Q: The target is a TusA family sulfurtransferase from Buchnera aphidicola: MSLKIINLTNFNCPNTIIEFRKKIKNINCYDKILILSNDISTKWDIPLFCNHMNYKLIFNNFKKKPYQFLIQKFE

The starting binder is a nanobody, numbered sequentially rather than by an antibody scheme: QVQLQESGGGLVQAGGSLRLSCKASGITLSLYNTTWYRQAPGKERELVALILPDGSTDTVDSVKGRFTISRDNVQNTVYLEMNNLKPEDTAVYYCNADNERTKDEYWGQGTQVTVSS

Co-folded model of the target and the binder:
């Protein structure tokens, strides 16, 4: 189990979620994944993705940019 | 009173190395997400490296393989070891401690890193 950063800070809607989906398919189960974004749409897109794809959303932080989402998939 | 104090910045030639320190008082860093950010003039602050309470770490792709974050729990200090420095690494580097459960967040005042060619 390790930590991997997916840095999306150079993207904006709609490309942010597209690039996220490309990058996450190369990451193994059980890794913690920290997602970084400046795109406000990820506030809704990342939690929705987690719900549909059975990732646990461990925390998020919108207090400051970049926005942060720590997620993890078990099994 | 909580304080994060960065040190170890300075002027270095391209290809050189520096080690930044973030020493905390008033909190125990092993209970916090500790992050190094940097901000160059005219640019947005960007996250560089993170260490979680469980000790797991990562760095952003632009510094992967060159920068390493670590924590010394006895000294209550988080380090950023920077190798093979490049002019684009020139920035003020900030230490941030953030506890997602309590929502406490602390910032240091920053240390300047300048990389000359």
């Amino acid at each position: 189990m390790s930590l991997k950063i997916i840095n999306l800070t150079n993207f904006n809607c709609p490309n942010t979620i597209i690039e996220f989906r490309k990058k996450i398919k190369n990451i193994n189960c059980y890794d913690k994944i920290l997602i970084l974004s400046n795109d406000i749409s990820t506030k809704w897109d990342i939690p929705l993705f987690c719900n549909h794809m059975n990732y646990k959303l461990i925390f998020n932080n919108f207090k400051k940019k970049p926005y942060q989402f720590l997620i993890q998939k078990f099994e | 009173q909580v304080q994060l104090q960065e040190s170890g910045g300075g002027l270095v030639q391209a290809g050189g190395s520096l080690r930044l320190s973030c020493k905390a008082s008033g909190i125990t860093l092993s209970l916090y997400n500790t992050t190094w950010y940097r901000q160059a003039p005219g640019k947005e602050r960007e996250l560089v490296a993170l260490i979680l309470p469980d000790g797991s770490t990562d760095t952003v792709d632009s510094v992967k393989g060159r920068f390493t974050i670590s924590r010394d729990n006895v000294q209550n200090t988080v380090y950023l070891e920077m190798n093979n420095l490049k002019p684009e690494d020139t920035a003020v580097y900030y230490c941030n401690a953030d506890n997602e459960r309590t929502k406490d967040e602390y910032w240091g005042q920053g240390t300047q890193v300048t990389v000359s060619s």

Where do they meet?

A: Mostly along the target's strands. The binder's CDR2 covers target Leu3, Ile5 and Leu34, while CDR1 and CDR3 meet target Phe59. Acidic CDR3 residues pair with Lys63 and Lys64 in a target loop, and framework residues add packing. All structures and outcomes here are computed estimates, not measurements.

Q: Take the starting design as the reference, to be replaced whenever a mutant improves on it. Is D58W a stronger binder or a weaker one?

A: Far weaker, by prediction. Asp58 in CDR2 lies against target Leu3, Lys4 and Ile5 and hydrogen-bonds to the Ile5 backbone. With tryptophan, no reliable binding arrangement emerges. The bulky ring probably cannot replace that polar anchor.

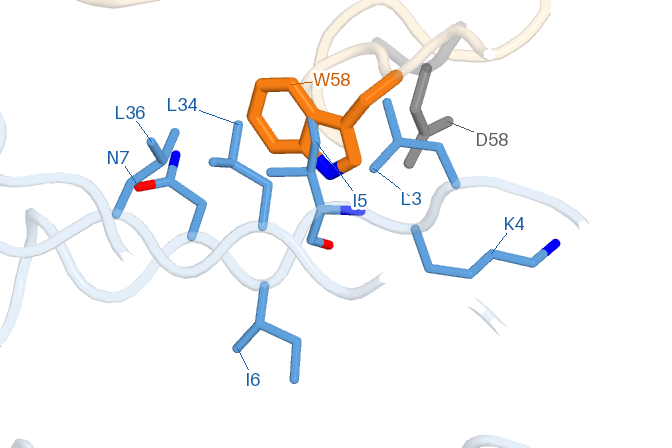
D58W overlaid on the reference pose near target Leu3, Lys4 and Ile5, with the old side chain gray, the new one orange and target residues blue. Dashes in these pictures mark polar contacts in a single prediction; the text goes by what most predictions agree on, which may be fewer bonds.

Q: Does D58E favour binding or disfavour it?

A: It is predicted to disfavour it strongly, leaving the binder's placement uncertain. Glutamate keeps the charge but adds a carbon, so the bond to target Ile5 may depend on aspartate's shorter reach.

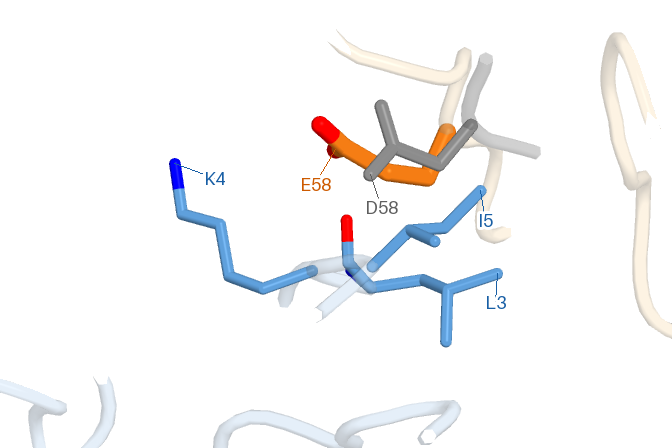
D58E beside target Leu3, Lys4 and Ile5.

Q: How does L52E rate as a mutation?

A: Very harmful, the predictions suggest. Leu52 in CDR2 rests on target Leu3, and the mutant has no dependable pose. Putting a charge against that hydrophobic side chain is probably costly.

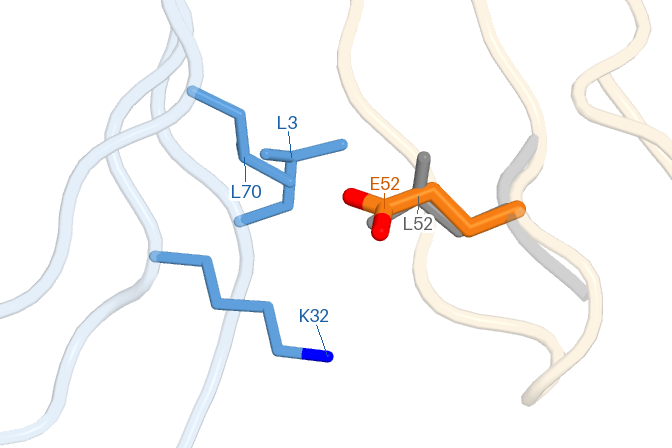
L52E overlaid on the reference pose near target Leu3, Lys32 and Leu70.

Q: Is L50M stronger or weaker than the reference?

A: Stronger, as modelled, and it becomes the reference. Like leucine, methionine at this CDR2 position touches target Leu3 and Leu34, while binder Asn33 loses contact with target Phe59. The flexible chain may fit the patch better, though the contacts show no clear cause.

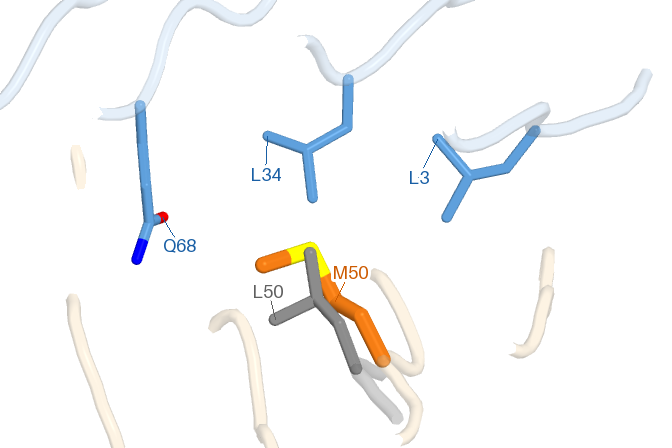
L50M with target Leu3, Leu34 and Gln68.

Q: With Met50 in place, does L52I favour binding?

A: It is expected to disfavour it. Isoleucine still meets target Leu3, but target Lys64 loses its salt bridge to binder Glu105 and its packing with binder Trp107. Branching nearer the backbone may shift how the whole binder sits.

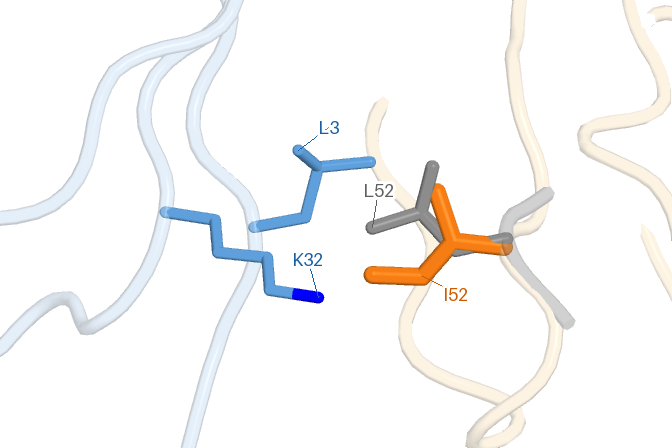
L52I beside target Leu3 and Lys32.

Q: How would you rate D58L?

A: Very harmful, by prediction. Leucine contacts target Leu3, Ile5 and Leu34, but its side chain cannot hydrogen-bond to the Ile5 backbone. Binder Met50 and Ser56 also lose target Leu3 and Ser2, respectively. New contacts with target Phe59 and Lys63 apparently cannot compensate.

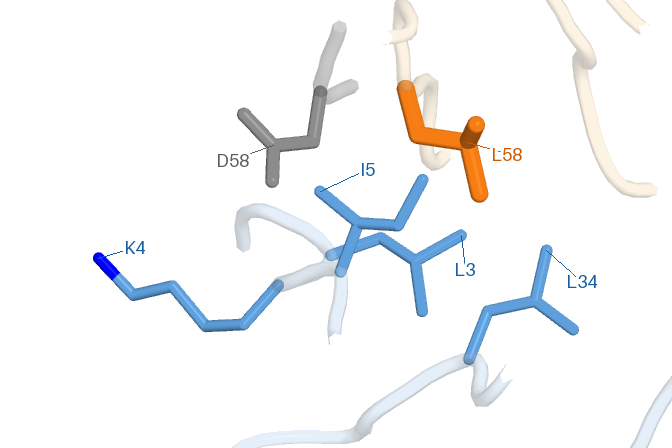
D58L among target Leu3, Lys4, Ile5 and Leu34.

Q: Does E100R make a stronger binder or a weaker one?

A: A much weaker one is predicted. Glu100 in CDR3 lies against target Phe59, and arginine leaves no trustworthy pose. A positive charge probably suits this lysine-rich face poorly.

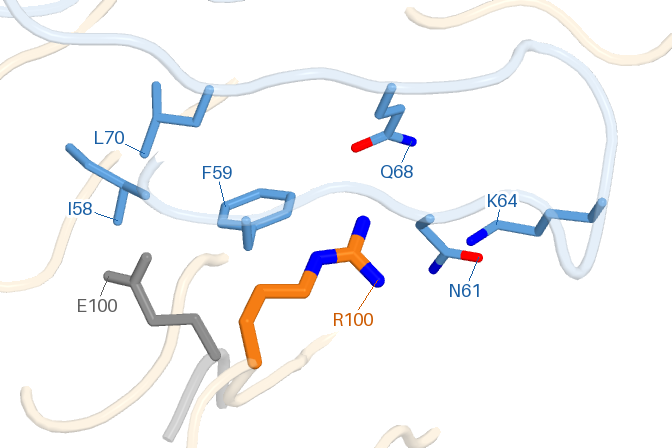
E100R overlaid on the reference pose near target Phe59, Asn61 and Lys64.

Q: Does T57I help binding or hinder it?

A: It hinders predicted binding severely. Thr57 in CDR2 only grazes target Leu3, yet with isoleucine the binder cannot be placed reliably. So light a contact does not explain the loss, though extra bulk might disturb the loop.

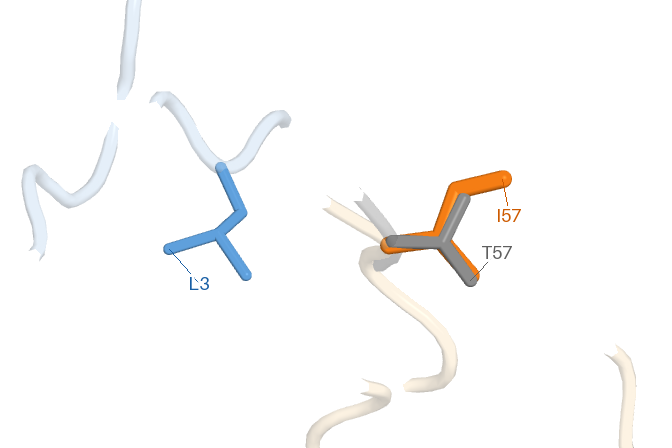
T57I overlaid on the reference pose near target Leu3.

Q: How does D58E rate now that Met50 is present?

A: Harmful, as computed. This time glutamate keeps aspartate's packing against target Leu3, Lys4 and Ile5, but the backbone hydrogen bond disappears, as does binder Ser56's contact with target Ser2. That again suggests length matters even when the charge is kept.

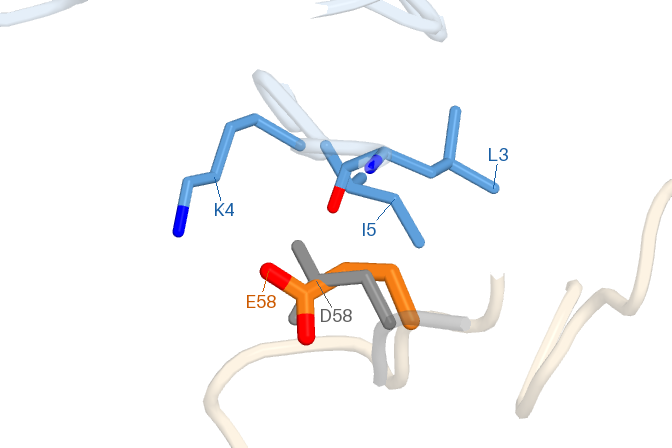
D58E with target Leu3, Lys4 and Ile5.

Q: Which describes D98S, stronger or weaker?

A: Weaker, by prediction. In this reference, Asp98 in CDR3 just brushes target Asn61, and serine makes no consistent contact. Binder Asp54 gains target Met1, but binder Glu105 loses its salt bridge to target Lys64, and Trp107 its packing there. Aspartate may help organise the binder around that lysine.

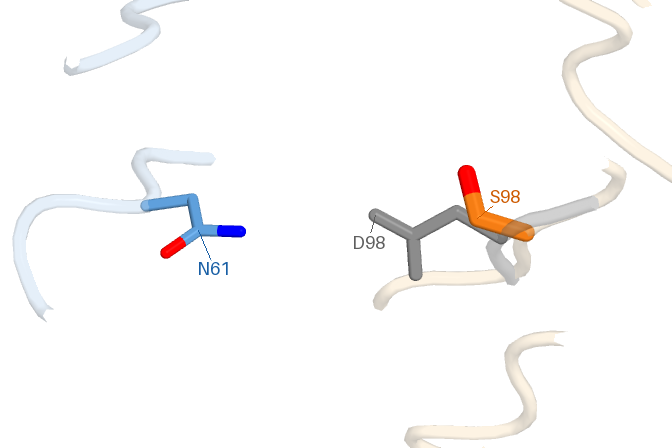
D98S beside target Asn61.

Q: Does E100K favour binding or disfavour it?

A: It is expected to disfavour it heavily. Where glutamate rests on target Phe59, lysine yields no convincing complex. As with arginine, charge reversal is a plausible cause.

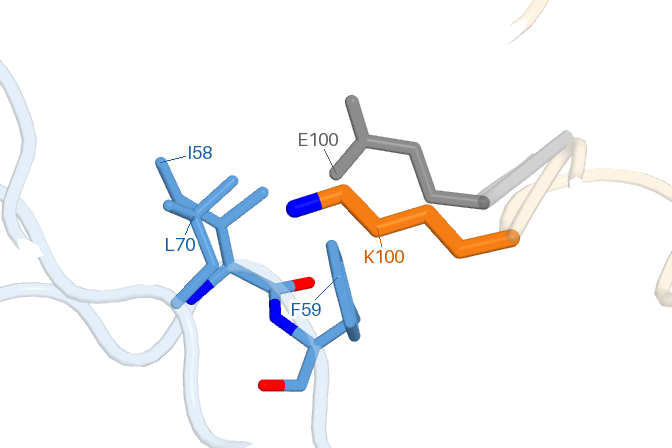
E100K overlaid on the reference pose near target Ile58, Phe59 and Leu70.

Q: What is the verdict on T59S?

A: Neutral, the predictions suggest, so it is not kept. Both threonine and serine at this CDR2 position only skim target Ile5, and the methyl group seems dispensable. Binder Arg45 gains contact with target Lys64 without evident benefit.

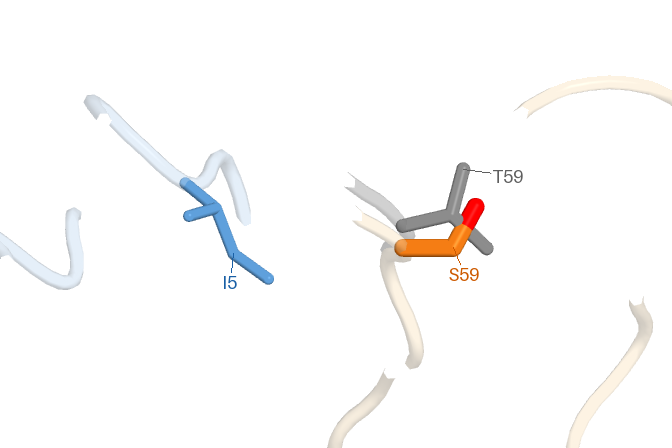
T59S beside target Ile5.

Q: Is T57A a stronger binder or a weaker one?

A: Far stronger, as modelled, and the reference becomes L50M/T57A. Alanine, like threonine, hardly reaches target Leu3. Binder Asn33 regains target Phe59, while Met50 loses target Leu3. These shifts do not explain so large a gain. Given the isoleucine result, a small side chain may let CDR2 settle better.

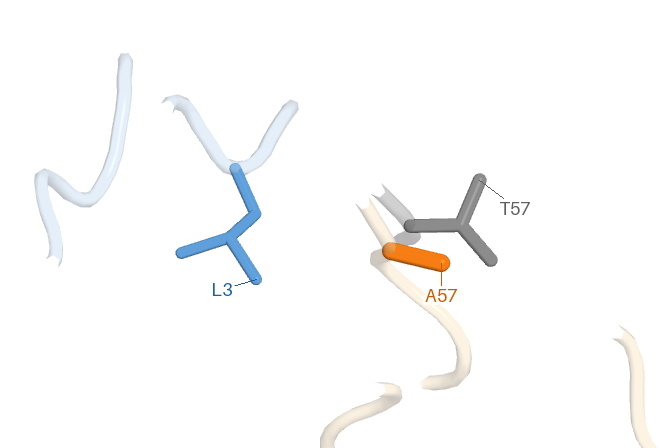
T57A beside target Leu3.

Q: Against that reference, does N33F favour binding?

A: It is predicted to disfavour it. Phenylalanine at this CDR1 position keeps the contact with target Phe59 and adds Leu70, but binder Asp98 loses its hydrogen bond to target Asn61. The ring may gain packing at the price of displacing CDR3.

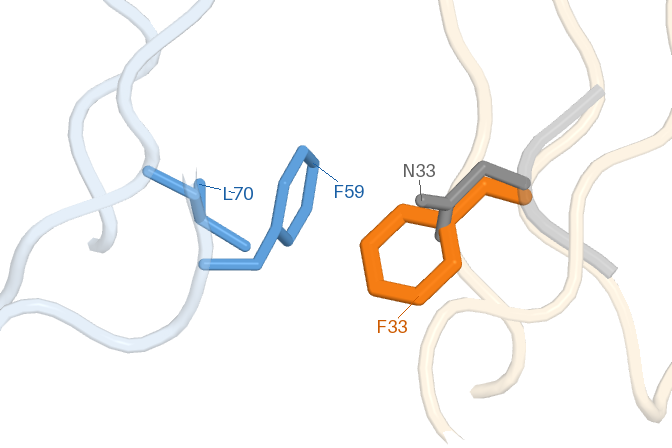
N33F with target Phe59 and Leu70.

Q: How does K103Y rate?

A: About neutral, as computed, and the reference stands. Lysine and tyrosine at this CDR3 position both make only glancing contact with target Lys63, probably too little for their chemistry to matter.

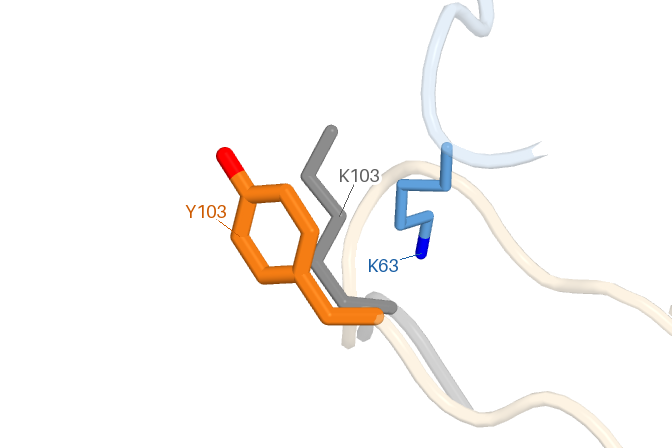
K103Y beside target Lys63.

Q: Is N96Y stronger or weaker?

A: Weaker, by prediction. Tyrosine, like Asn96 in CDR3, scarcely touches target Lys64. Elsewhere, binder Asn33 loses target Phe59, binder Asp98 its hydrogen bond to target Asn61, and binder Glu105 its salt bridge to target Lys64. The added bulk probably unsettles its neighbours.

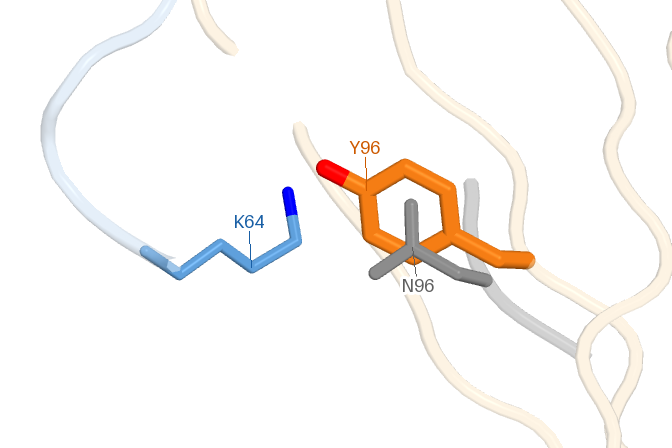
N96Y beside target Lys64.

Q: Does E100K favour binding with Ala57 present?

A: It strongly disfavours modelled binding. Lysine keeps the contact with target Phe59, but binder Tyr37 and Trp107 lose their packing against target Lys64, and binder Asp98 its bond to target Asn61. Binder Arg45 also brings its positive charge near that lysine. Touching Phe59 seems insufficient when the charge is reversed.

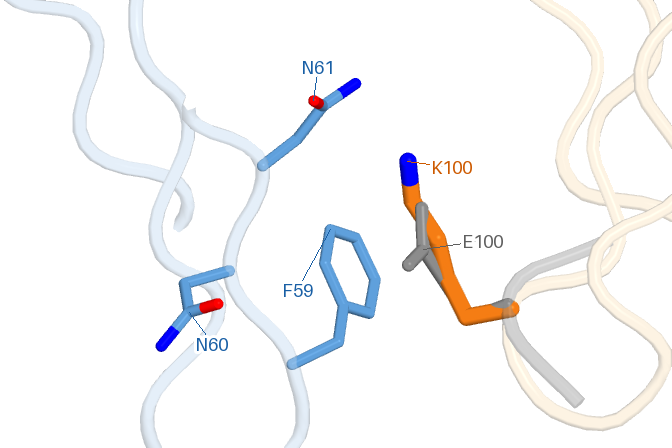
E100K with target Phe59, Asn60 and Asn61.

Q: Which design is best overall?

A: L50M/T57A, predicted to bind far better than the start, with a confidently modelled interface: QVQLQESGGGLVQAGGSLRLSCKASGITLSLYNTTWYRQAPGKERELVAMILPDGSADTVDSVKGRFTISRDNVQNTVYLEMNNLKPEDTAVYYCNADNERTKDEYWGQGTQVTVSS

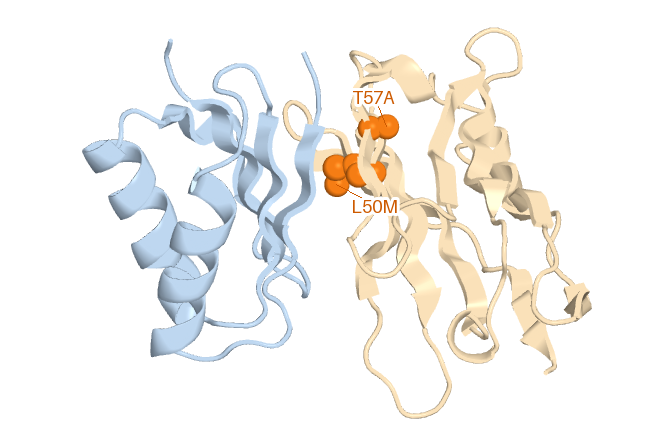
The whole final complex, with the target pale blue, the binder pale orange, and binder Met50 and Ala57 as orange spheres.

Q: What does this target want from a binder?

A: The predictions favour hydrophobic cover for its strands, held by precise polar contacts. Binder Leu47 covers target Leu36, Met50 covers target Leu34, and Leu52 covers target Leu3 and Leu70. Binder Asp58 bonds to the target's Ile5 backbone and outperforms every replacement tried, while neighbouring position 57 does best with a small alanine.

They also favour acids facing the target's lysines: binder Asp54 at Lys32, and binder Asp98 and Glu105 at Lys63 and Lys64. Binder Tyr37 and Trp107 add aromatic packing against Lys64, and binder Asn33 and Glu100 meet target Phe59.

In the binder, they argue against positive charge at 100, glutamate or isoleucine at 52, serine at 98, and added bulk at 33, 57 or 96. Extra hydrophobic contact does not appear to pay here when it costs a hydrogen bond.